The target is an addiction module antidote protein of the HigA family, from Pseudomonadota.

Target sequence: MMNGNPLLAGLPPVHPGAILREDILPGVDLPKTEVARRLGVSRQTLYDLLDQKQPVTPQMALRLGRLFGNSAEFWANLQRDFDLRTLEVSMAAELAAIEPVAA

Starting antibody Fv, with its heavy chain (HC) and light chain (LC) each numbered sequentially: VH: EVQLVQSGAEVKKPGASVKVSCKASGYGFTIFPIHWVRQAPGQGLEWIGGFDPKQGETVYRRKFQGRVTMTADTSTSTVYMELSSLRSEDTAVYYCARLFNYWGFDVWGQGTLVTVSS VL: DVQVTQSPSSLSASVGDRVTITCRSSQSLRYSLGKNYLSWYLHKPGKAPQLLIYEASNRESGVPDRFSGSGSGTDFTLTISSLQPEDFATYYCMQLVQEPLTFGQGTKVEIK

This is the structural model for those sequences.
């Protein structure tokens, strides 16, 4: 019976690619091709992330953390939060069928 | 660099309205909600409400419902908070702040002093 | 409404001291994904607040290692392991479980 917070409970999870495209890259004076080169990945790999078609892998989290000065954990936490919040919704019926041990 | 820059200090009489601006730069303006928090002299931080520029949704703390309006101009990446029917207890520093996911307010404006005096 | 209460309201400490601030919530802040939706802020006069800790225990980017958060459910702690001159400030916790978002009353850390 808690009232959901429409700005908290109803917000869709934010993919790390959106953070990179909208939060990080606008503050960096580098073209995307140079960003890919410095990350050591193909342009297509970078664009797939920016377009939210691919996750941030642990390897990518390390690369992003090194290049942009965030920790790798920052990027890994963003990806974990996105995956879990997305799956919590899509798996809601399955999860409701699981009886908690400590309940 | 992500920044929120607010309009300057205001002096108002009781019963007037004030409109404070908060200009965002250095990030994609619509991907995070902007909230407003104030601090009256000698008091702690008080949440006023929030605005999601992507969907145009708002939420206001009950005590401000009917007196506060939050809007945006996407062409200038600016959020506005208007507080009407001002009283002396509305004297405070007003902050805008970006809500980063469900983590908290990661970027704050510099604050706008609003003084309400007869 | 969810209320959060800090303790102590103020304290005096010296550079190098270990400082502990507590935040107690009127209801559990453990919510979606089993995470605790509590953040900690530092606020100095004339400056904007600064996020230190999110989800009870995660340090924000750029925040020194001497700051740590812990706790679960209703009881949370911010610890400064070795107080530095720049750490004299007022500290706030805030809950993000439900609207209205609510702050603790603040803990002022003063130089002894």
């Amino acid at each position: 019976m808690m009232n959901g917070n429409p700005l908290l409970a109803g917000l869709p999870p934010v993919h790390p690619g959106a953070i990179l495209r909208e939060d990080i890259l606008p503050g960096v004076d580098l073209p995307k091709t140079e960003v890919a080169r410095r990350l050591g990945v193909s342009r297509q790999t970078l664009y797939d992330l920016l377009d939210q078609k691919q996750p941030v892998t642990p390897q990518m989290a390390l690369r992003l953390g090194r290049l942009f000065g965030n920790s790798a954990e920052f990027w890994a936490n963003l990806q974990r939060d996105f995956d879990l919040r997305t799956l919590e919704v899509s798996m809601a019926a399955e999860l409701a069928a699981i009886e908690p041990v400590a309940a | 660099e992500v920044q929120l820059v607010q309009s300057g200090a205001e002096v108002k009489k009781p019963g007037a309205s004030v409109k404070v601006s908060c200009k965002a730069s250095g990030y994609g303006f619509t991907i995070f909600p902007i909230h407003w928090v104030r601090q009256a002299p000698g008091q702690g931080l008080e949440w006023i409400g929030g605005f999601d520029p992507k969907q145009g949704e708002t939420v206001y703390r009950r005590k401000f419902q009917g007196r506060v309006t939050m809007t945006a101009d996407t062409s200038t990446s600016t959020v506005y908070m208007e507080l009407s029917s001002l009283r002396s207890e509305d004297t405070a520093v007003y902050y805008c702040a970006r809500l980063f996911n469900y983590w908290g307010f990661d970027v704050w404006g510099q604050g706008t002093l609003v003084t309400v005096s007869s | 409404d969810v209320q959060v209460t800090q303790s102590p309201s103020s304290l005096s400490a010296s550079v190098g001291d270990r400082v502990t601030i507590t935040c107690r919530s009127s209801q559990s802040l453990r919510y979606s994904l089993g995470k605790n939706y509590l953040s900690w802020y530092l606020h100095k006069p004339g400056k904007a607040p600064q996020l230190l800790i999110y989800e009870a225990s995660n340090r924000e980017s750029g925040v020194p290692d001497r700051f740590s958060g812990s706790g679960s459910g209703t009881d949370f702690t911010l610890t400064i392991s070795s107080l530095q001159p720049e750490d004299f400030a007022t500290y706030y916790c805030m809950q993000l479980v439900q609207e209205p978002l609510t702050f603790g009353q603040g803990t002022k850390v003063e130089i002894k």

All structures here are computer models, and the effects on binding are predicted from them rather than measured.

## Design 1: LC N58->T

With LC N58->T in CDR-L2, the design ranks about level with the start, which remains the running best. Asparagine and threonine both only graze target N77, so exchanging these small polar side chains probably matters little.

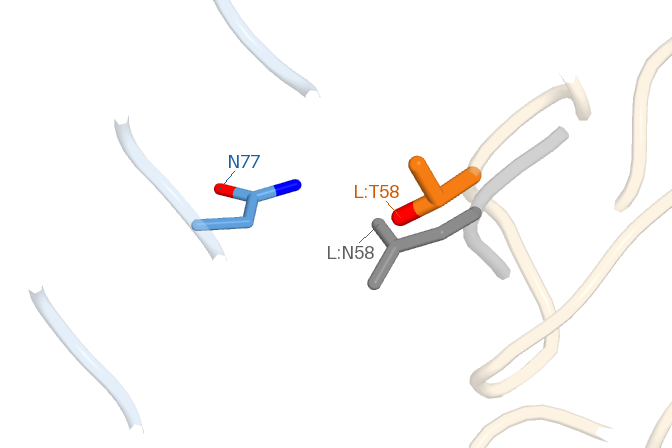
LC N58->T beside target N77, with the old side chain in gray, the new one in orange and target residues in blue. Throughout, dashed lines are the polar contacts of just the one model drawn; only those that persist from model to model count as bonds in the text.

## Design 2: HC I31->L

The CDR-H1 swap HC I31->L leaves predicted binding essentially unchanged and is not kept. Leucine rests against target E22 as isoleucine does, suggesting that either branched hydrophobic shape fits.

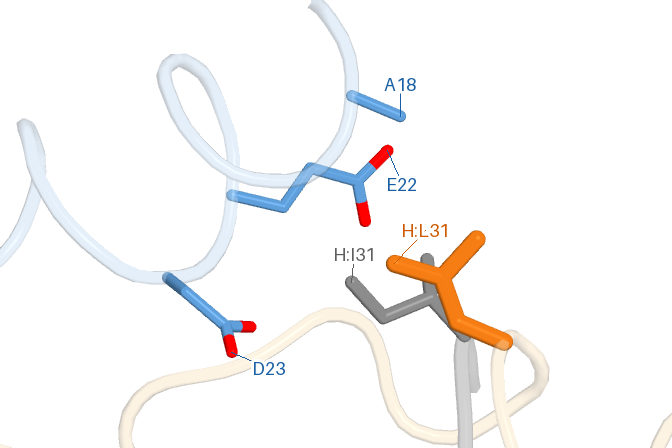
HC I31->L with target A18, E22 and D23.

## Design 3: HC Y102->Q / LC V97->N

Combining HC Y102->Q / LC V97->N, in CDR-H3 and CDR-L3, strengthens the modelled interaction and gives a new running best. The tyrosine lies against target L8, L11 and R85 and hydrogen-bonds to the backbone of both leucines. The smaller glutamine meets target N5 instead, which the new asparagine also brushes, whereas the valine has no lasting contact.

Other contacts disappear too, including a hydrogen bond from LC Y37 to target R85. The contacts do not explain the gain, and neither swap can be credited alone.

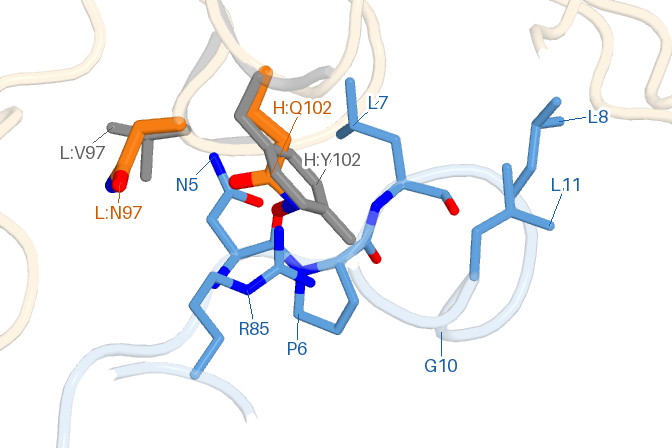
HC Y102->Q / LC V97->N with target residues including N5, L8, L11 and R85.

## Design 4: HC T58->Q

HC T58->Q in CDR-H2 makes no appreciable difference to the ranking, so threonine stays. It only skims target L8, and glutamine finds no steady partner, which suggests a peripheral position.

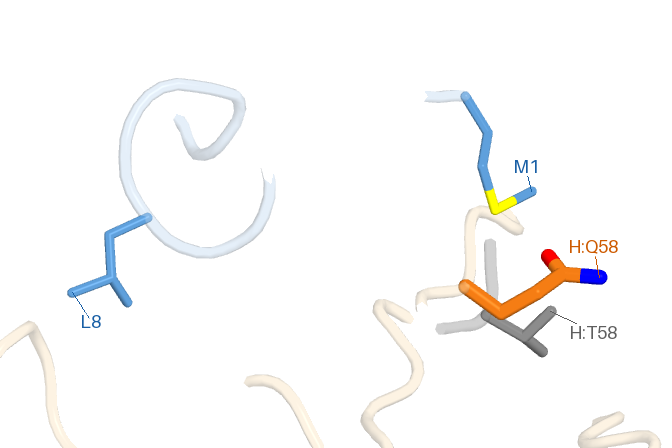
HC T58->Q with target M1 and L8.

## Design 5: HC F32->Y

The design carrying HC F32->Y in CDR-H1 is predicted to bind more weakly and is set aside. Phenylalanine sits against I19 on a target helix. An added hydroxyl may be unwelcome at this hydrophobic contact, but the variant cannot be placed reliably on the target, so that reason is tentative.

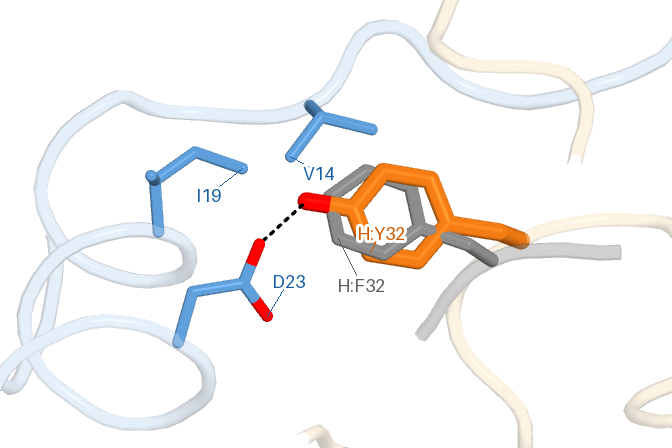
HC F32->Y with target V14, I19 and D23.

## Design 6: LC N97->V / LC E99->D

Two CDR-L3 swaps, LC N97->V / LC E99->D, together rank worse and are dropped. In the running best, LC N97 lightly touches target N5, while LC E99 lies against target L7 and hydrogen-bonds to the backbone of target L8. The shorter aspartate might not reach as well, but the modelled arrangement is uncertain and either swap could be responsible.

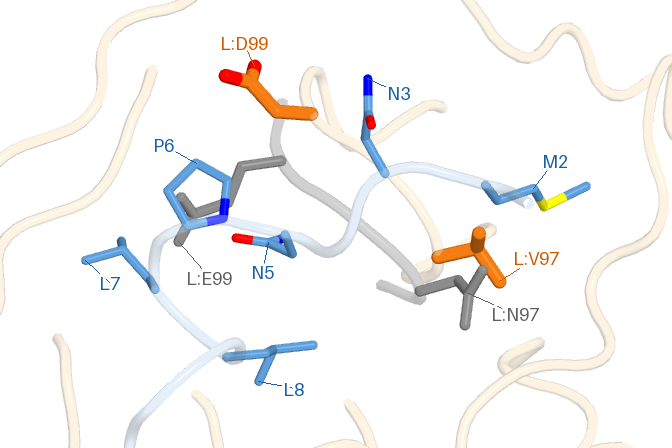
LC N97->V / LC E99->D with target residues including N5, P6, L7 and L8.

## Design 7: LC K35->I

After LC K35->I in CDR-L1, the antibody is predicted to bind far more tightly and becomes the running best. Lysine presses against target R80, bringing two positive charges together. Isoleucine is neutral and makes only glancing contact with target R80, D81 and L84. Relief of charge repulsion is the likely benefit, since little new packing appears.

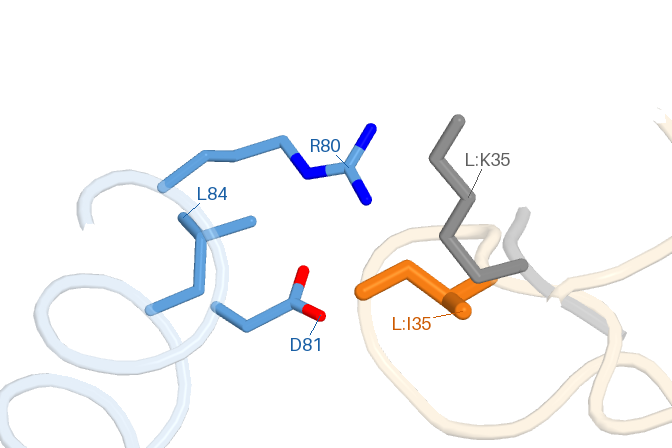
LC K35->I with target R80, D81 and L84.

## Design 8: LC E55->Y

The modelled interaction gets weaker with LC E55->Y in CDR-L2, so glutamate is retained. It forms a salt bridge with target R80, although it also lies near the negative target D81. Tyrosine leans on that aspartate and hydrogen-bonds to it, but this apparently does not repay the lost charge pair.

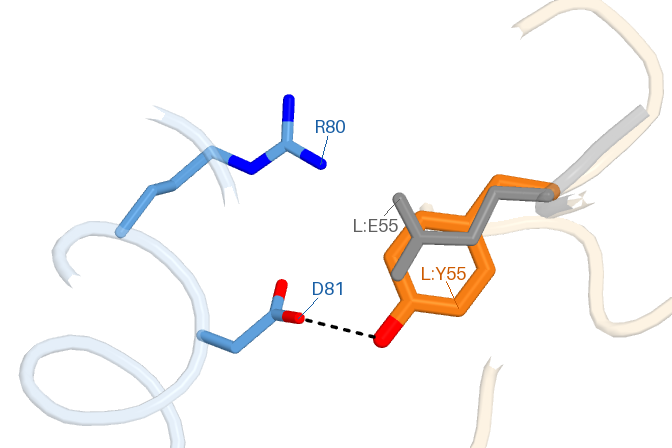
LC E55->Y with target R80 and D81.

## Design 9: HC G28->K / HC H35->M / LC N97->W

The triple swap HC G28->K / HC H35->M / LC N97->W ranks better and is carried forward. In CDR-H1, lysine keeps glycine's backbone hydrogen bond to target E22 and adds packing against it, while methionine fits against target L7, which histidine hardly reaches. In CDR-L3, tryptophan contacts target N3 and G4, where asparagine has no steady partner. All three add contact, so this comparison cannot show which helps.

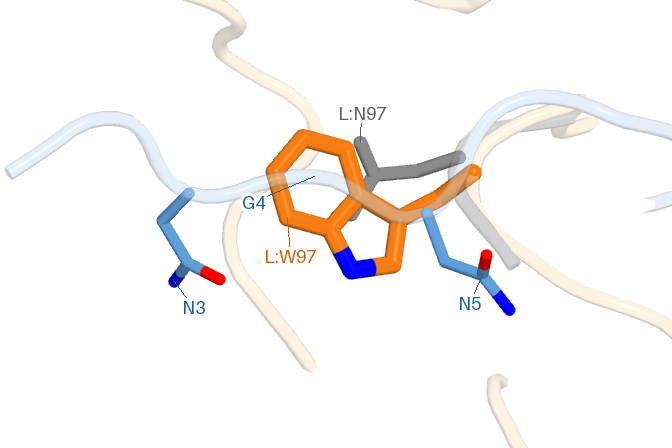
LC N97->W with target N3, G4 and N5.

## Design 10: HC M35->H

Restoring histidine with HC M35->H makes the modelled interaction stronger, and this becomes the running best. Methionine's packing against target L7 fades to a light touch. Elsewhere, HC F32 gains contact with target V14, and HC N101 settles against target P13 and hydrogen-bonds to the backbone of target V14.

Histidine may let the antibody sit better against this target loop. The result also implies that the previous gain comes from HC K28, LC W97 or both: a favorable combination can hide an unfavorable swap.

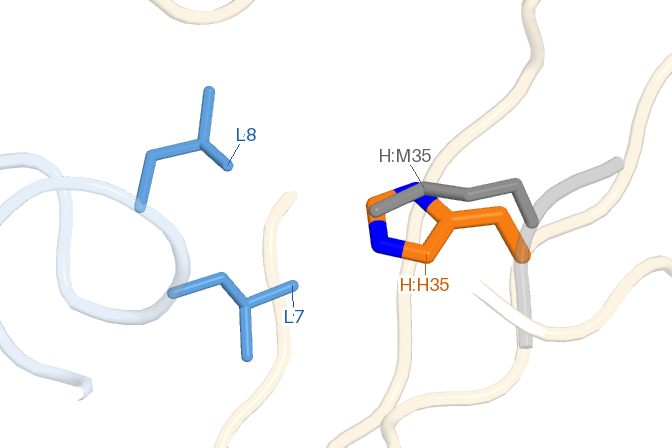
HC M35->H with target L7 and L8.

## Design 11: HC V59->M

Weaker binding is predicted for HC V59->M in CDR-H2, and the running best stands. Valine nestles against target L7, whereas methionine holds no stable contact. A compact, branched side chain seems to suit this spot better than a long, flexible one.

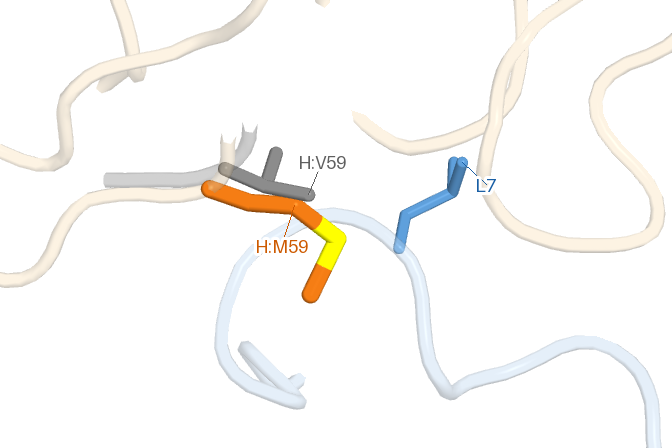
HC V59->M with target L7.

## Design 12: HC K28->Y / LC I35->E

Pairing HC K28->Y / LC I35->E, in CDR-H1 and CDR-L1, gives a design that ranks far worse and is not kept. In the running best, the lysine engages target E22 and the isoleucine rests on target R80. The variant has no dependable modelled placement. Glutamate might pair with that arginine, but it could also crowd negative charge near target D81, and its effect cannot be separated from the tyrosine's.

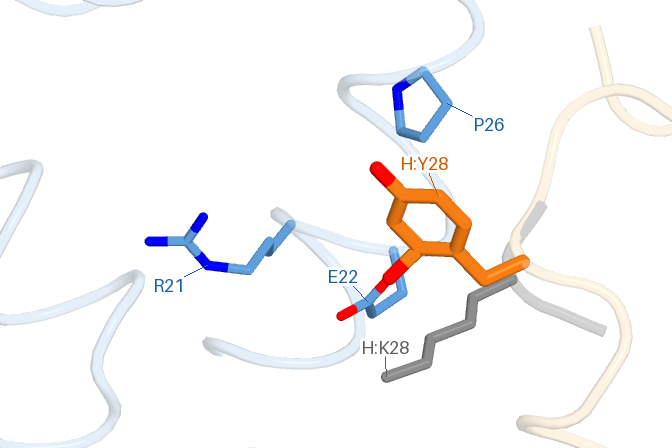
HC K28->Y with target R21, E22 and P26.

## Design 13: HC R98->L

With HC R98->L in CDR-H3, the antibody is predicted to bind far more weakly, so arginine stays. It forms a salt bridge with target D23 that uncharged leucine cannot make. Losing this pair is a plausible cause, although the variant's own contacts are too uncertain to read.

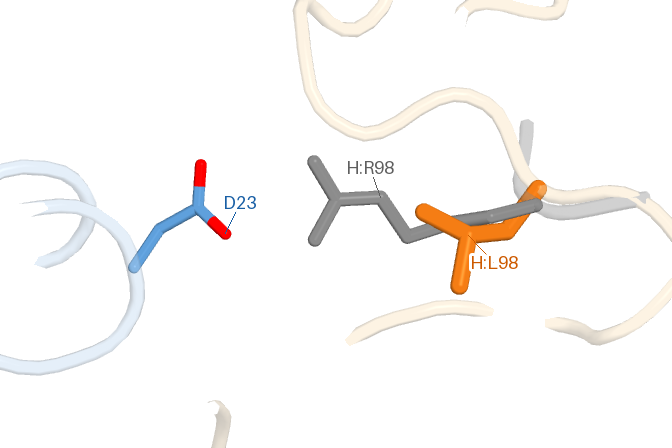
HC R98->L near target D23, with the variant laid onto the earlier design's pose.

## Design 14: HC E57->K / HC Q102->L

HC E57->K / HC Q102->L weakens the modelled interaction, and neither swap is adopted. In CDR-H2, glutamate grazes target L7, while lysine has no steady contact. In CDR-H3, glutamine by now touches target L8 and hydrogen-bonds to target R85. Leucine gives up that bond and lies among target L7, L8 and L11.

The antibody also shifts, losing contacts made by HC F32, HC V59 and HC N101 while gaining some through LC. These losses may outweigh the new hydrophobic packing, but neither swap can be singled out.

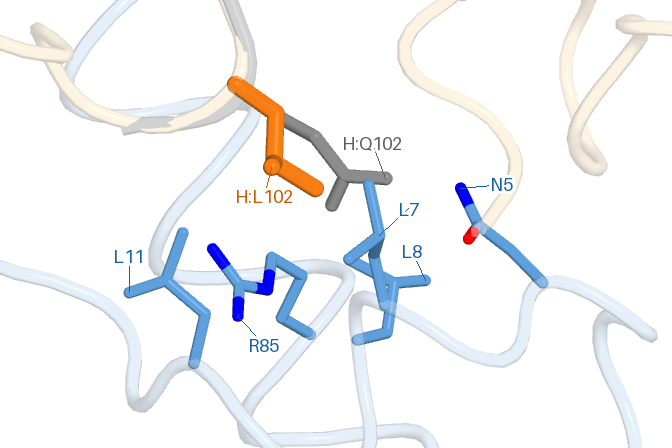
HC Q102->L with target N5, L7, L8, L11 and R85.

## Design 15: HC Y27->V

The CDR-H1 swap HC Y27->V ranks far worse and is discarded. The tyrosine lies against target D23, whereas valine scarcely reaches target E22 and D23. HC F32 also loses its contact with that aspartate, and HC N101 lets go of target P13 and V14. The large ring may therefore support the surrounding interface as well.

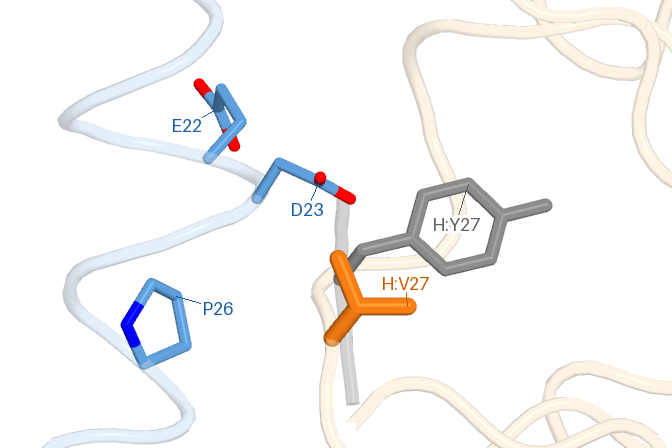
HC Y27->V with target E22, D23 and P26.

## Design 16: HC R98->K

The modelled interaction gets much weaker with HC R98->K in CDR-H3, leaving the running best unchanged. Lysine still forms the salt bridge with target D23, but HC Y27 and HC F32 no longer pack against that residue. Taken with the leucine variant, this suggests that charge alone is insufficient, and that arginine's flat guanidinium group helps organize the nearby rings.

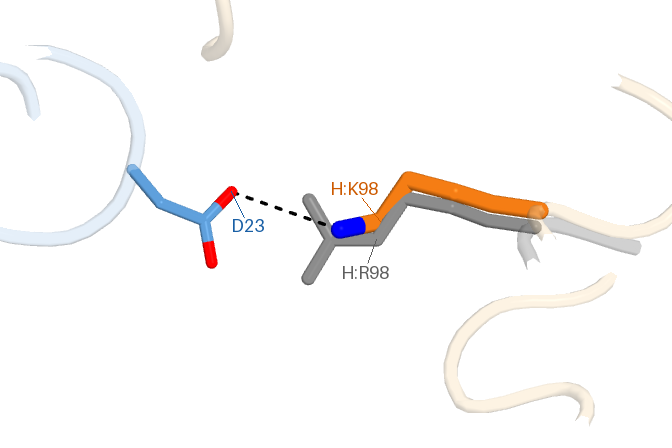
HC R98->K with target D23.

## What the target wants from a binder

The best overall is design 10, which is predicted to bind far more tightly than the start and has a confidently modelled interface. Relative to the start, it carries HC G28->K / HC Y102->Q / LC K35->I / LC V97->W.

Final sequence: VH: EVQLVQSGAEVKKPGASVKVSCKASGYKFTIFPIHWVRQAPGQGLEWIGGFDPKQGETVYRRKFQGRVTMTADTSTSTVYMELSSLRSEDTAVYYCARLFNQWGFDVWGQGTLVTVSS VL: DVQVTQSPSSLSASVGDRVTITCRSSQSLRYSLGINYLSWYLHKPGKAPQLLIYEASNRESGVPDRFSGSGSGTDFTLTISSLQPEDFATYYCMQLWQEPLTFGQGTKVEIK

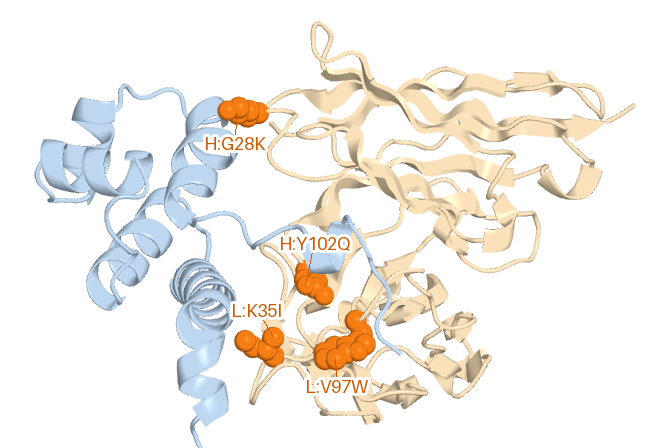
The whole final complex, with the target in pale blue, the antibody in pale orange and side chains that differ from the start as orange spheres.

At the target helix bearing I19, E22 and D23, the predictions favor arginine at HC 98 for the salt bridge, with tyrosine at HC 27 and phenylalanine at HC 32 for packing. HC K28 adds a backbone hydrogen bond, and HC 31 accepts isoleucine or leucine.

Along the target helix spanning F74 to E88, they favor neutral isoleucine at LC 35 and glutamate at LC 55 to pair with target R80. HC Q102 hydrogen-bonds to target R85. The aromatic HC F100 and HC W103 cover target F74 and L78, though no swap tests them. Near the target's N-terminus, valine is preferred at HC 59 and histidine at HC 35. HC K28, HC Q102 and LC W97 have support only as parts of combinations.

The predictions argue against a positive charge at LC 35, against giving up either salt bridge, and against methionine at HC 35 or HC 59. Around target I19 and D23, they disfavor shrinking HC Y27 and even swaps as conservative as HC F32->Y or HC R98->K.